Client: The target is a luciferase-like domain-containing protein from Acidimicrobiales.

Target sequence: MVNWLSVEDTTRVTAIVRGAAAAAGRPEPELVARLFVCPSTERDLVLAQAKRLVAAYVNVPVYRAFHEWIGRTEVLGEHWERWDAGDRAGSLEAMPDEVVDDLLVHGSPDECRAHLDRYVAAGITTPVLSIVPLAGVDVDAAVRDLAPTGNR

Starting nanobody, numbered sequentially: QVQLQESGGGLVQAGGSLRLSCAASGNISIILGMGWYRQAPGKEREFVAGIFSEDSKYYADSVKGRFTISRDNAKNTVYLQMNSLKPEDTAVYYCAVLALEGGNLADMKQYWGQGTQVTVSS

Modelled complex:
Amino acid sequence: MVNWLSVEDTTRVTAIVRGAAAAAGRPEPELVARLFVCPSTERDLVLAQAKRLVAAYVNVPVYRAFHEWIGRTEVLGEHWERWDAGDRAGSLEAMPDEVVDDLLVHGSPDECRAHLDRYVAAGITTPVLSIVPLAGVDVDAAVRDLAPTGNR
Amino acid sequence: QVQLQESGGGLVQAGGSLRLSCAASGNISIILGMGWYRQAPGKEREFVAGIFSEDSKYYADSVKGRFTISRDNAKNTVYLQMNSLKPEDTAVYYCAVLALEGGNLADMKQYWGQGTQVTVSS
């Protein structure tokens, strides 16, 4: 199980890390993050499948604490209420699409690259991509489609 | 490794006030946030309040308007000012810290204090 940050979460976390380094008189640190990517335009199918993964993630105790503290208690409140009651199907219905959109990079390859650029702008120095094979996405094809285009 | 030490608990009458403190010590890489949970007898531990930064403070609905969280970054200390206390606030209060153990943003750990008892009599 690994931490799963939105661009907005990343902005806040990197600011804290950089502030601590500056206060200690240290150079800016290398900042490594795992970014979850599913390059598919099948939005409805991606969201339906991704909610199960996001639900598993936000209910790991340390990650639930993170999302509570960063201000998601209202948006995830109904999801957590149903999850805690043992209503797993209802908990998935209560998972907002927007939380999935925040945590999972998905869409056309161009949309994914634009989203990944926002993570780099948020302060990540070393992005590690994890291809999430939802909606029939082939991992090898996704890696090729997202590769930097270094030639003409 | 992070060690947390809570203080400031005790017995108080309903309507009264208490201020909890929690100091973090040990080999701390980066503290992301500090906060408070509580556990009443026979109940599960619940979120009370958390502070991520000066502009980022979050409270459980049951304590909004009565409790105030604050932080002294120089001392790595978090405070919980508890006003207008009710018997329902009776619990062991636990300090918690979310921290990174390096430059890997996926490597987050949560640390807990030993707890301090708050008892609110009617």

Consultant: Every structure and binding effect here is a computational prediction, with no experimental measurement behind it.

Client: In the model, do the nanobody mutations Ile30Val, Phe52Tyr and Tyr58Phe tighten or loosen the complex?

Consultant: They loosen it greatly, leaving no reliable pose. Originally, Ile30 meets target Val17, and Phe52 lies against target Ile16, Phe66 and Ile70. The mutations bring a hydroxyl to that greasy patch and remove one from Tyr58, which hydrogen-bonds to target Arg12 and the Ile70 backbone. Either might hurt. The starting design stays.

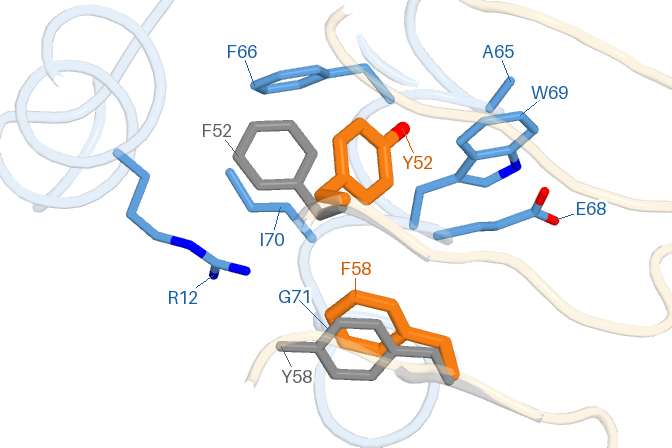
Phe52Tyr and Tyr58Phe on the earlier pose near target Arg12, Phe66 and Ile70, with old side chains gray, new ones orange and target residues blue. The close-ups each come from a single predicted structure, whose polar contacts are dashed; the text goes by what most predictions agree on, which may be fewer bonds.

Client: What are Tyr58Asn, Leu98Ile and Gly103Thr likely to do to binding?

Consultant: They're predicted to enhance it greatly. In CDR2, Asn58 gives up tyrosine's hydrogen bonds for one to the target's Trp69 backbone. In CDR3, Ile98 keeps leucine's contacts with target Ala65, Phe66 and Trp69, while Thr103 retains the backbone pairing with target Val32 and adds contact with Glu30. The credit can't be divided, and all three carry forward.

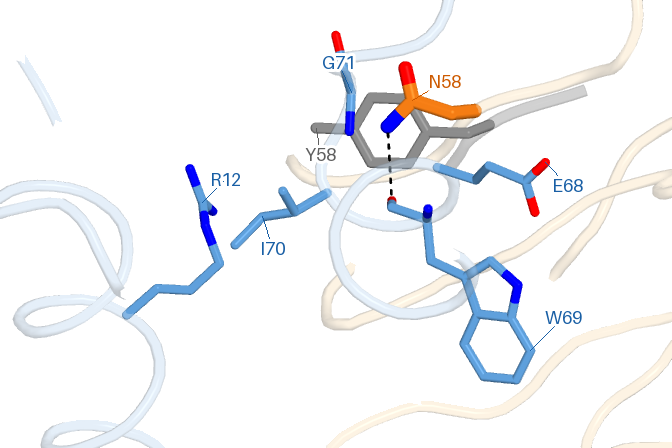
Tyr58Asn beside target Arg12, Trp69 and Gly71.

Client: Claim: adding Ser56Ile, Asn58Ser and Leu105Lys beats the best design so far. Agree or disagree?

Consultant: Disagree; predicted binding is about equal. Ile56 settles against target Arg12 and Ile70, and Ser58 hydrogen-bonds to the target backbone around Trp69. But Lys105 abandons leucine's hydrophobic contacts with target Leu5, Val13 and Ala33, and the backbone pairing with Val32 goes. Gains and losses may cancel, and nothing is kept.

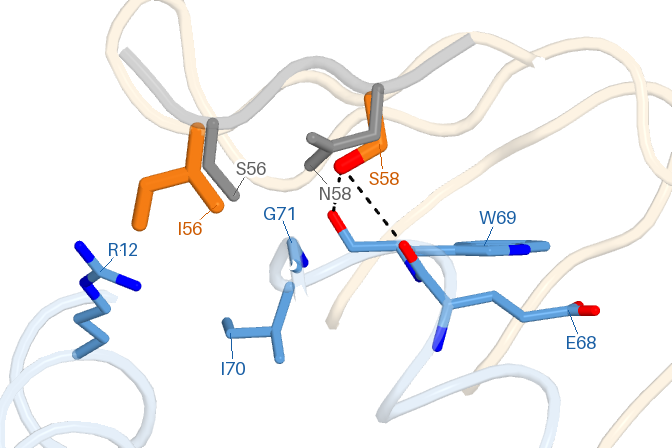
Asn58Ser and Ser56Ile near target Arg12, Trp69 and Ile70.

Client: Do Leu32Val, Phe52Ser and Ile98Asn tighten or loosen the modelled complex?

Consultant: They loosen it sharply, and its arrangement becomes uncertain. Leu32, in CDR1, touches target Val13, while Phe52 and Ile98 both cover target Phe66 and Trp69. Shrinking the first and making the others polar probably strips too much hydrophobic surface.

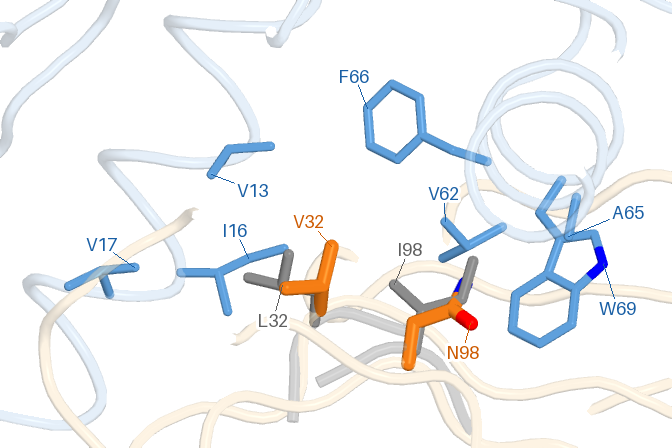
Ile98Asn and Leu32Val on the earlier pose, near target Val13, Phe66 and Trp69.

Client: What are Gly33Val, Ser56Trp and Ala96Leu likely to do?

Consultant: They're expected to diminish binding greatly. Val33 gains contact with target Phe66 and Trp69, Trp56 reaches target Arg12 and Ile70, and Leu96 meets Trp69 as alanine does. Asn58 loses target Gly71, which hardly explains so large a drop. Crowding around Trp69 is one possibility.

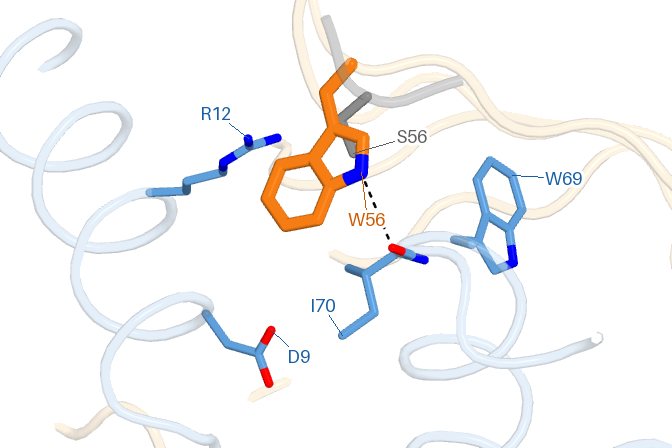
Ser56Trp near target Arg12 and Ile70.

Client: Claim: Leu32Asp, Phe52Asn and Thr103Leu make a better binder. Agree?

Consultant: Disagree; it's predicted to be far worse, with no dependable placement. Leu32 and Phe52 rest on hydrophobic target residues, including Val13 and Ile16, where a charge or an amide would be costly to bury. Leu103 also replaces the threonine beside target Glu30.

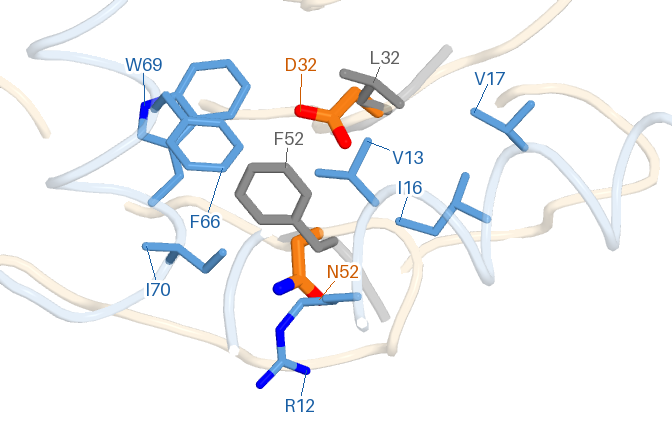
Phe52Asn and Leu32Asp on the earlier pose, near target Val13, Ile16 and Phe66.

Client: In the model, do Gly35Leu, Ser53Gly and Asp55Ala tighten or loosen things?

Consultant: They loosen the complex severely, and no clear pose emerges. Ser53 and Asp55 have no steady target contact to lose. Gly35 just grazes target Trp69, so I suspect leucine takes up room that the indole ring needs.

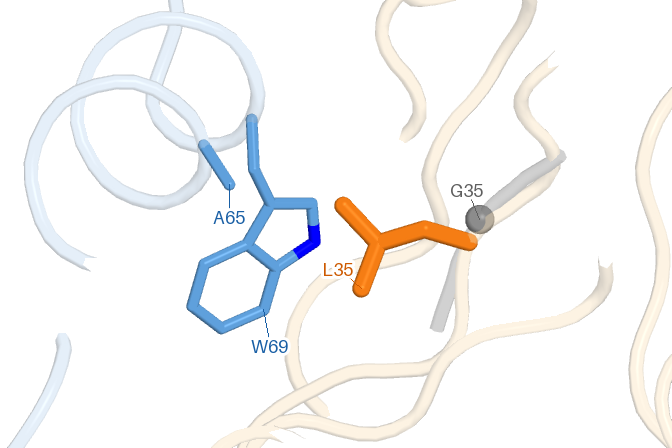
Gly35Leu near target Ala65 and Trp69.

Client: What's the likely effect of Gly35Asp, Asn58Arg and Gln110Ala?

Consultant: Predicted binding is much weaker, without a trustworthy pose. Asp35 would put a charge beside target Trp69, Arg58 replaces the asparagine bonded to that residue's backbone, and Ala110 shortens the side chain touching target Val62. Any could contribute.

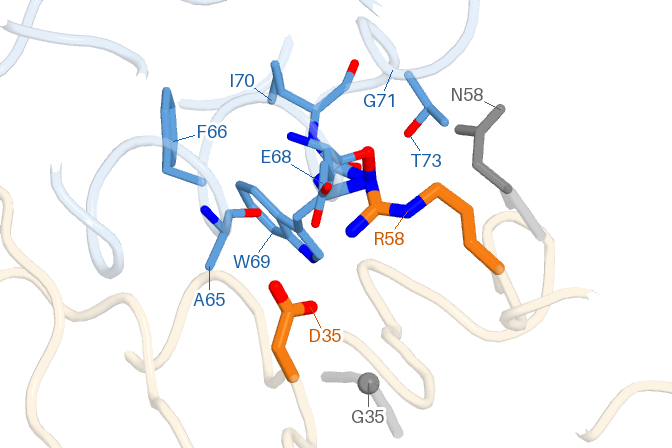
Asn58Arg and Gly35Asp near target Glu68, Trp69 and Gly71.

Client: Claim: Ile98Met, Leu105Trp and Gln110Phe improve on the best design so far. Agree?

Consultant: Disagree; predicted binding is worse. Met98 keeps isoleucine's partners, and Phe110 extends from target Val62 to Ala65 and Trp69. Trp105, however, loses all of leucine's steady contacts, including the backbone pairing with target Val32. Its ring may be too bulky there.

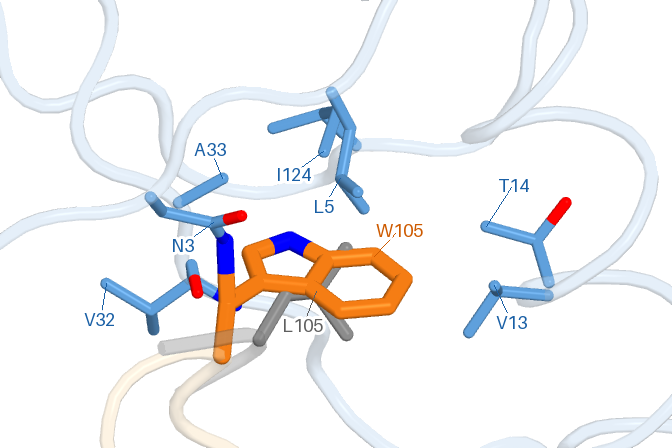
Leu105Trp with target Leu5, Val13, Val32 and Ala33.

Client: Do Phe52Ile, Asp55Thr and Gln110Leu tighten or loosen the predicted complex?

Consultant: They tighten it. Ile52 holds target Trp69 and Ile70 while giving up Ile16 and Phe66, so an aromatic ring seems unnecessary. Position 55 still makes no steady contact. Leu110 adds target Pro61 to Val62, and that nonpolar pair plausibly suits leucine better than glutamine. All three join the best design so far.

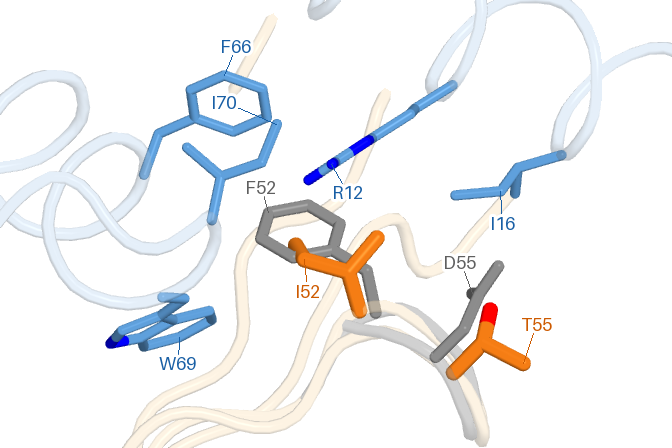
Phe52Ile and Asp55Thr near target Ile16, Trp69 and Ile70.

Client: What are Leu32Asn, Gly50Phe and Ala96Gln likely to do?

Consultant: They're predicted to diminish binding greatly; the model can't place the nanobody with confidence. Asn32 makes the contact with target Val13 and Ile16 polar. Gly50 and Ala96 both border target Trp69, where larger side chains may not fit.

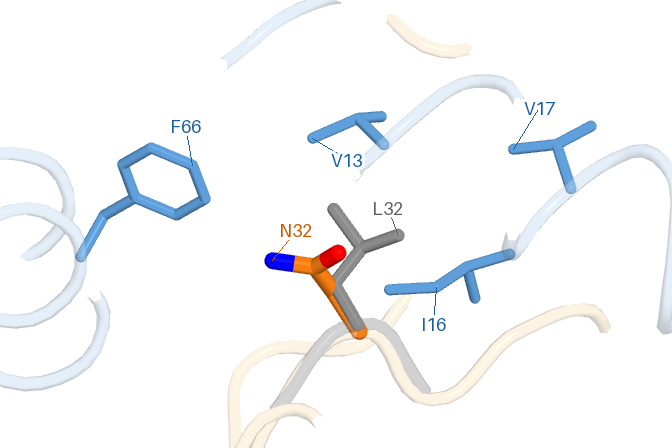
Leu32Asn on the earlier pose, near target Val13 and Ile16.

Client: Claim: the Gly35Tyr, Gly50Asn and Thr103Gln variant binds better in the model. Agree?

Consultant: Disagree; it's computed to be far worse, with no settled pose. Both glycines skim target Trp69, so adding side chains could obstruct it. Gln103 also replaces the threonine at target Glu30 and Val32, though its share of the effect is unknown.

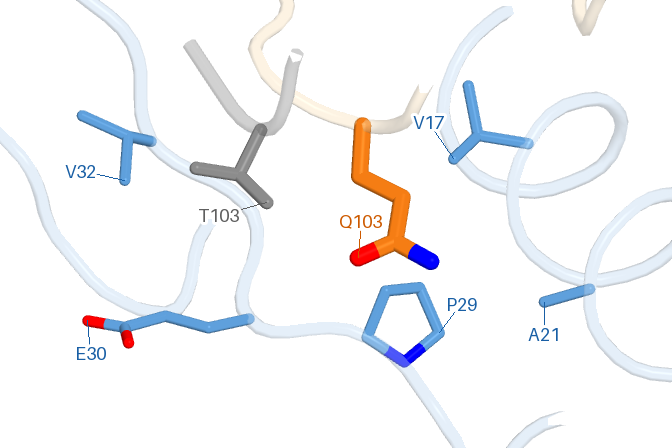
Thr103Gln near target Glu30 and Val32.

Client: In the model, do Ile51Arg, Asn58Ala and Leu100Ile tighten or loosen the complex?

Consultant: Neither; it's essentially unchanged. Positions 51 and 100 only brush the target before and after. Ala58 hydrogen-bonds to target Trp69 through its own backbone, suggesting asparagine's amide is dispensable. The mutations aren't kept.

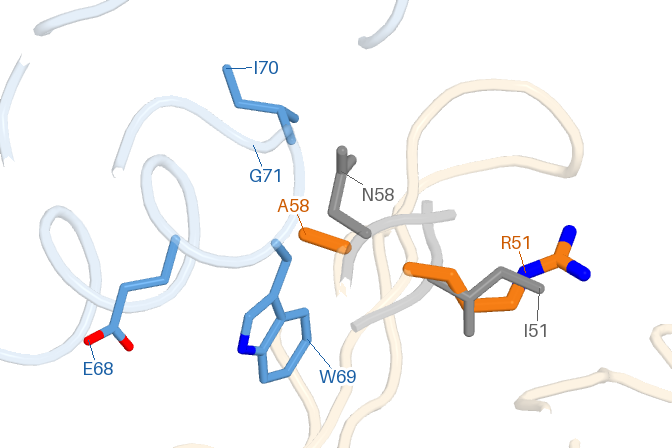
Asn58Ala and Ile51Arg near target Trp69 and Gly71.

Client: What are Ala96Leu, Asn104Phe and Leu105Tyr likely to do?

Consultant: They're expected to diminish binding. Leu96 still touches target Trp69, and Phe104 adds target Glu30 to its Val32 contact. But Tyr105 loses leucine's hold on target Asn3, Leu5 and Ala33, and neither it nor Thr103 pairs with the Val32 backbone any longer. An aromatic at 105 may dislodge this stretch of CDR3.

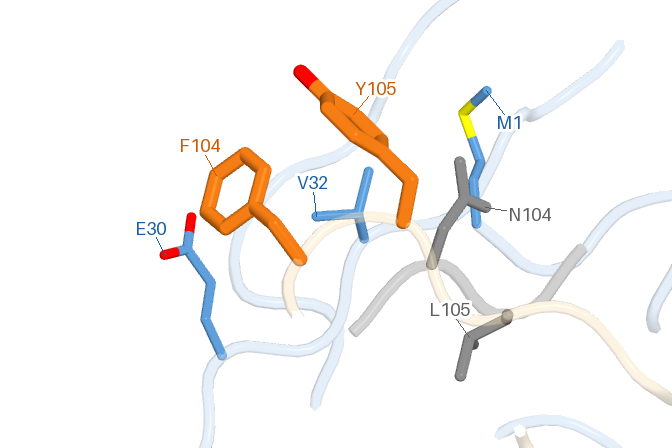
Leu105Tyr and Asn104Phe near target Glu30 and Val32, with the old binder laid onto the new pose.

Client: Claim: Leu32Phe, Thr103Ser and Leu110Trp give a better binder. Agree?

Consultant: Disagree; the prediction is far worse, and the pose is unreliable. Leu32 sits against target Val13 and Ile16, and Leu110 against target Pro61 and Val62. Rings stay hydrophobic but may be the wrong shape, while Ser103 drops threonine's methyl group near target Glu30.

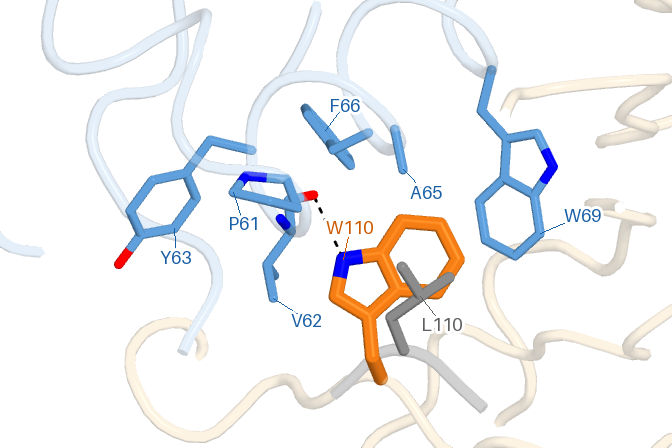
Leu110Trp near target Pro61 and Val62.

Client: Do Ser56Gly, Asn58Arg and Ala96Asn tighten or loosen the modelled complex?

Consultant: They loosen it considerably. Arg58 loses the hydrogen bond to the target's Trp69 backbone and brings its positive charge near target Arg12, probably causing repulsion. Gly56 loses serine's faint contacts. Asn96 still meets Trp69, but the nanobody's framework Tyr37 no longer lies against it.

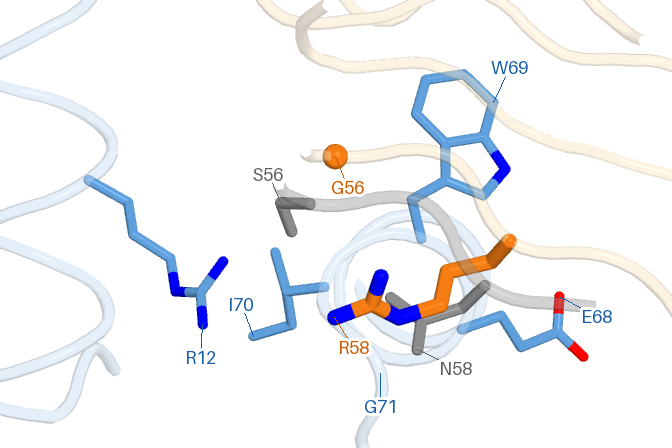
Asn58Arg and Ser56Gly near target Arg12 and Trp69.

Client: What's the likely effect of Ile30Val, Ser53Gly and Ala106Glu?

Consultant: Predicted binding is stronger. Val30 keeps isoleucine's contacts with target Val17 and Ala20, and Gly53 just brushes target Ile16. Where alanine touches target Asn3, Glu106 lies against Trp4 and Arg34 and forms hydrogen bonds with the Arg34 backbone and Tyr63. That anchoring may outweigh Leu105 losing target Asn3 and Leu5, though no design isolates it. All three carry forward.

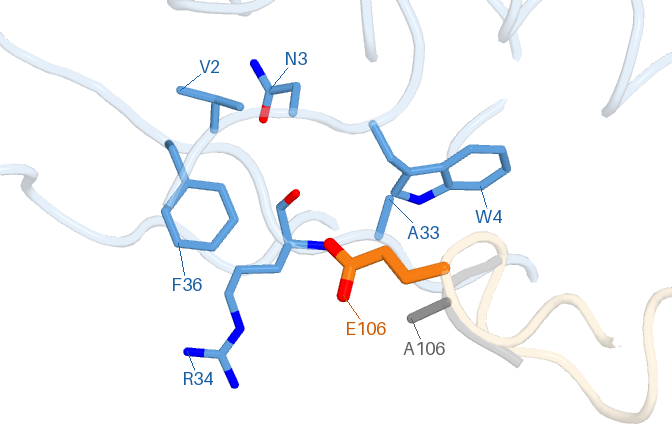
Ala106Glu near target Asn3, Trp4 and Arg34.

Client: Claim: Gly50Leu, Thr103Glu and Leu105Lys beat the best design so far. Agree?

Consultant: Disagree; predicted binding is far worse, with no convincing pose. Leu50 may crowd target Trp69, and Glu103 would put a like charge beside target Glu30. Lys105 replaces a residue paired with target Val32, but it also appears in an earlier design that holds level, making it a less likely suspect.

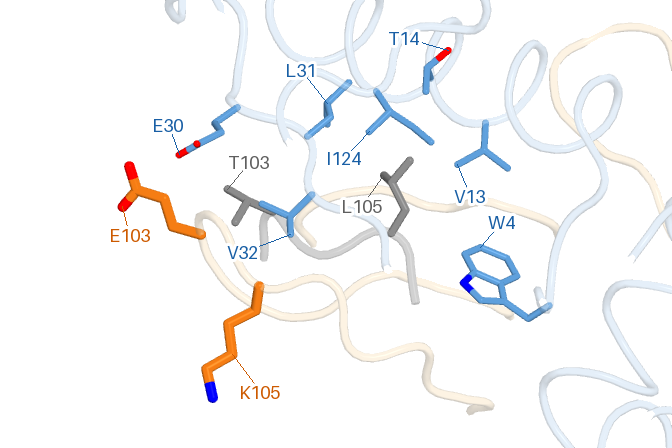
Leu105Lys and Thr103Glu on the earlier pose, near target Glu30 and Val32.

Client: Which design comes out best overall?

Consultant: The one combining Ile30Val, Phe52Ile, Ser53Gly, Asp55Thr, Tyr58Asn, Leu98Ile, Gly103Thr, Ala106Glu and Gln110Leu. It has a confidently modelled interface and is predicted to bind far better than the start.

Its sequence: QVQLQESGGGLVQAGGSLRLSCAASGNISVILGMGWYRQAPGKEREFVAGIIGETSKNYADSVKGRFTISRDNAKNTVYLQMNSLKPEDTAVYYCAVIALEGTNLEDMKLYWGQGTQVTVSS

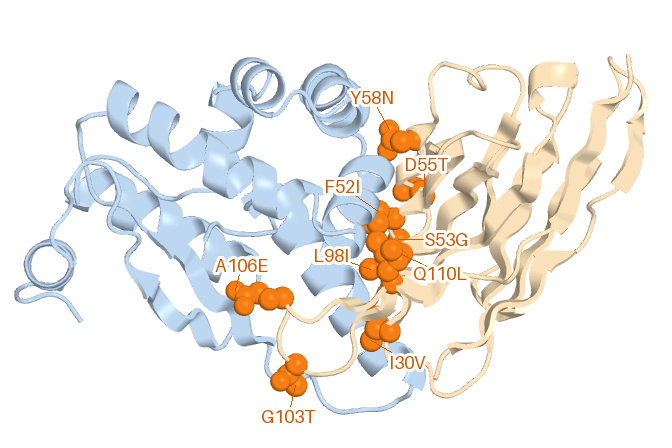
The whole final complex, with the target pale blue, the nanobody pale orange and side chains that differ from the start as orange spheres.

Client: So what does this target want from a binder?

Consultant: The predictions favor a close fit around target Trp69. Nanobody Tyr37 hydrogen-bonds to it and Glu68, while Phe47, Ile52, Ala96 and Ile98 surround it. They favor glycine at 33, 35 and 50, and a compact residue at 58, such as asparagine, serine or alanine, bonding to the target backbone.

Medium-sized aliphatic side chains suit the nonpolar patches: Val30 and Leu32 against the target helix bearing Val13, Ile16 and Val17, and Leu110 against target Pro61 and Val62. In CDR3, the favored arrangement pairs Thr103 and Leu105 with the target's Val32 backbone, with Glu106 at target Trp4 and Arg34.

The predictions disfavor bulk at 35, 50 and 96, polar residues at 32, 52 and 98, arginine at 58 and aromatics at 105. Because the mutations always come in groups, each single-position preference remains an inference.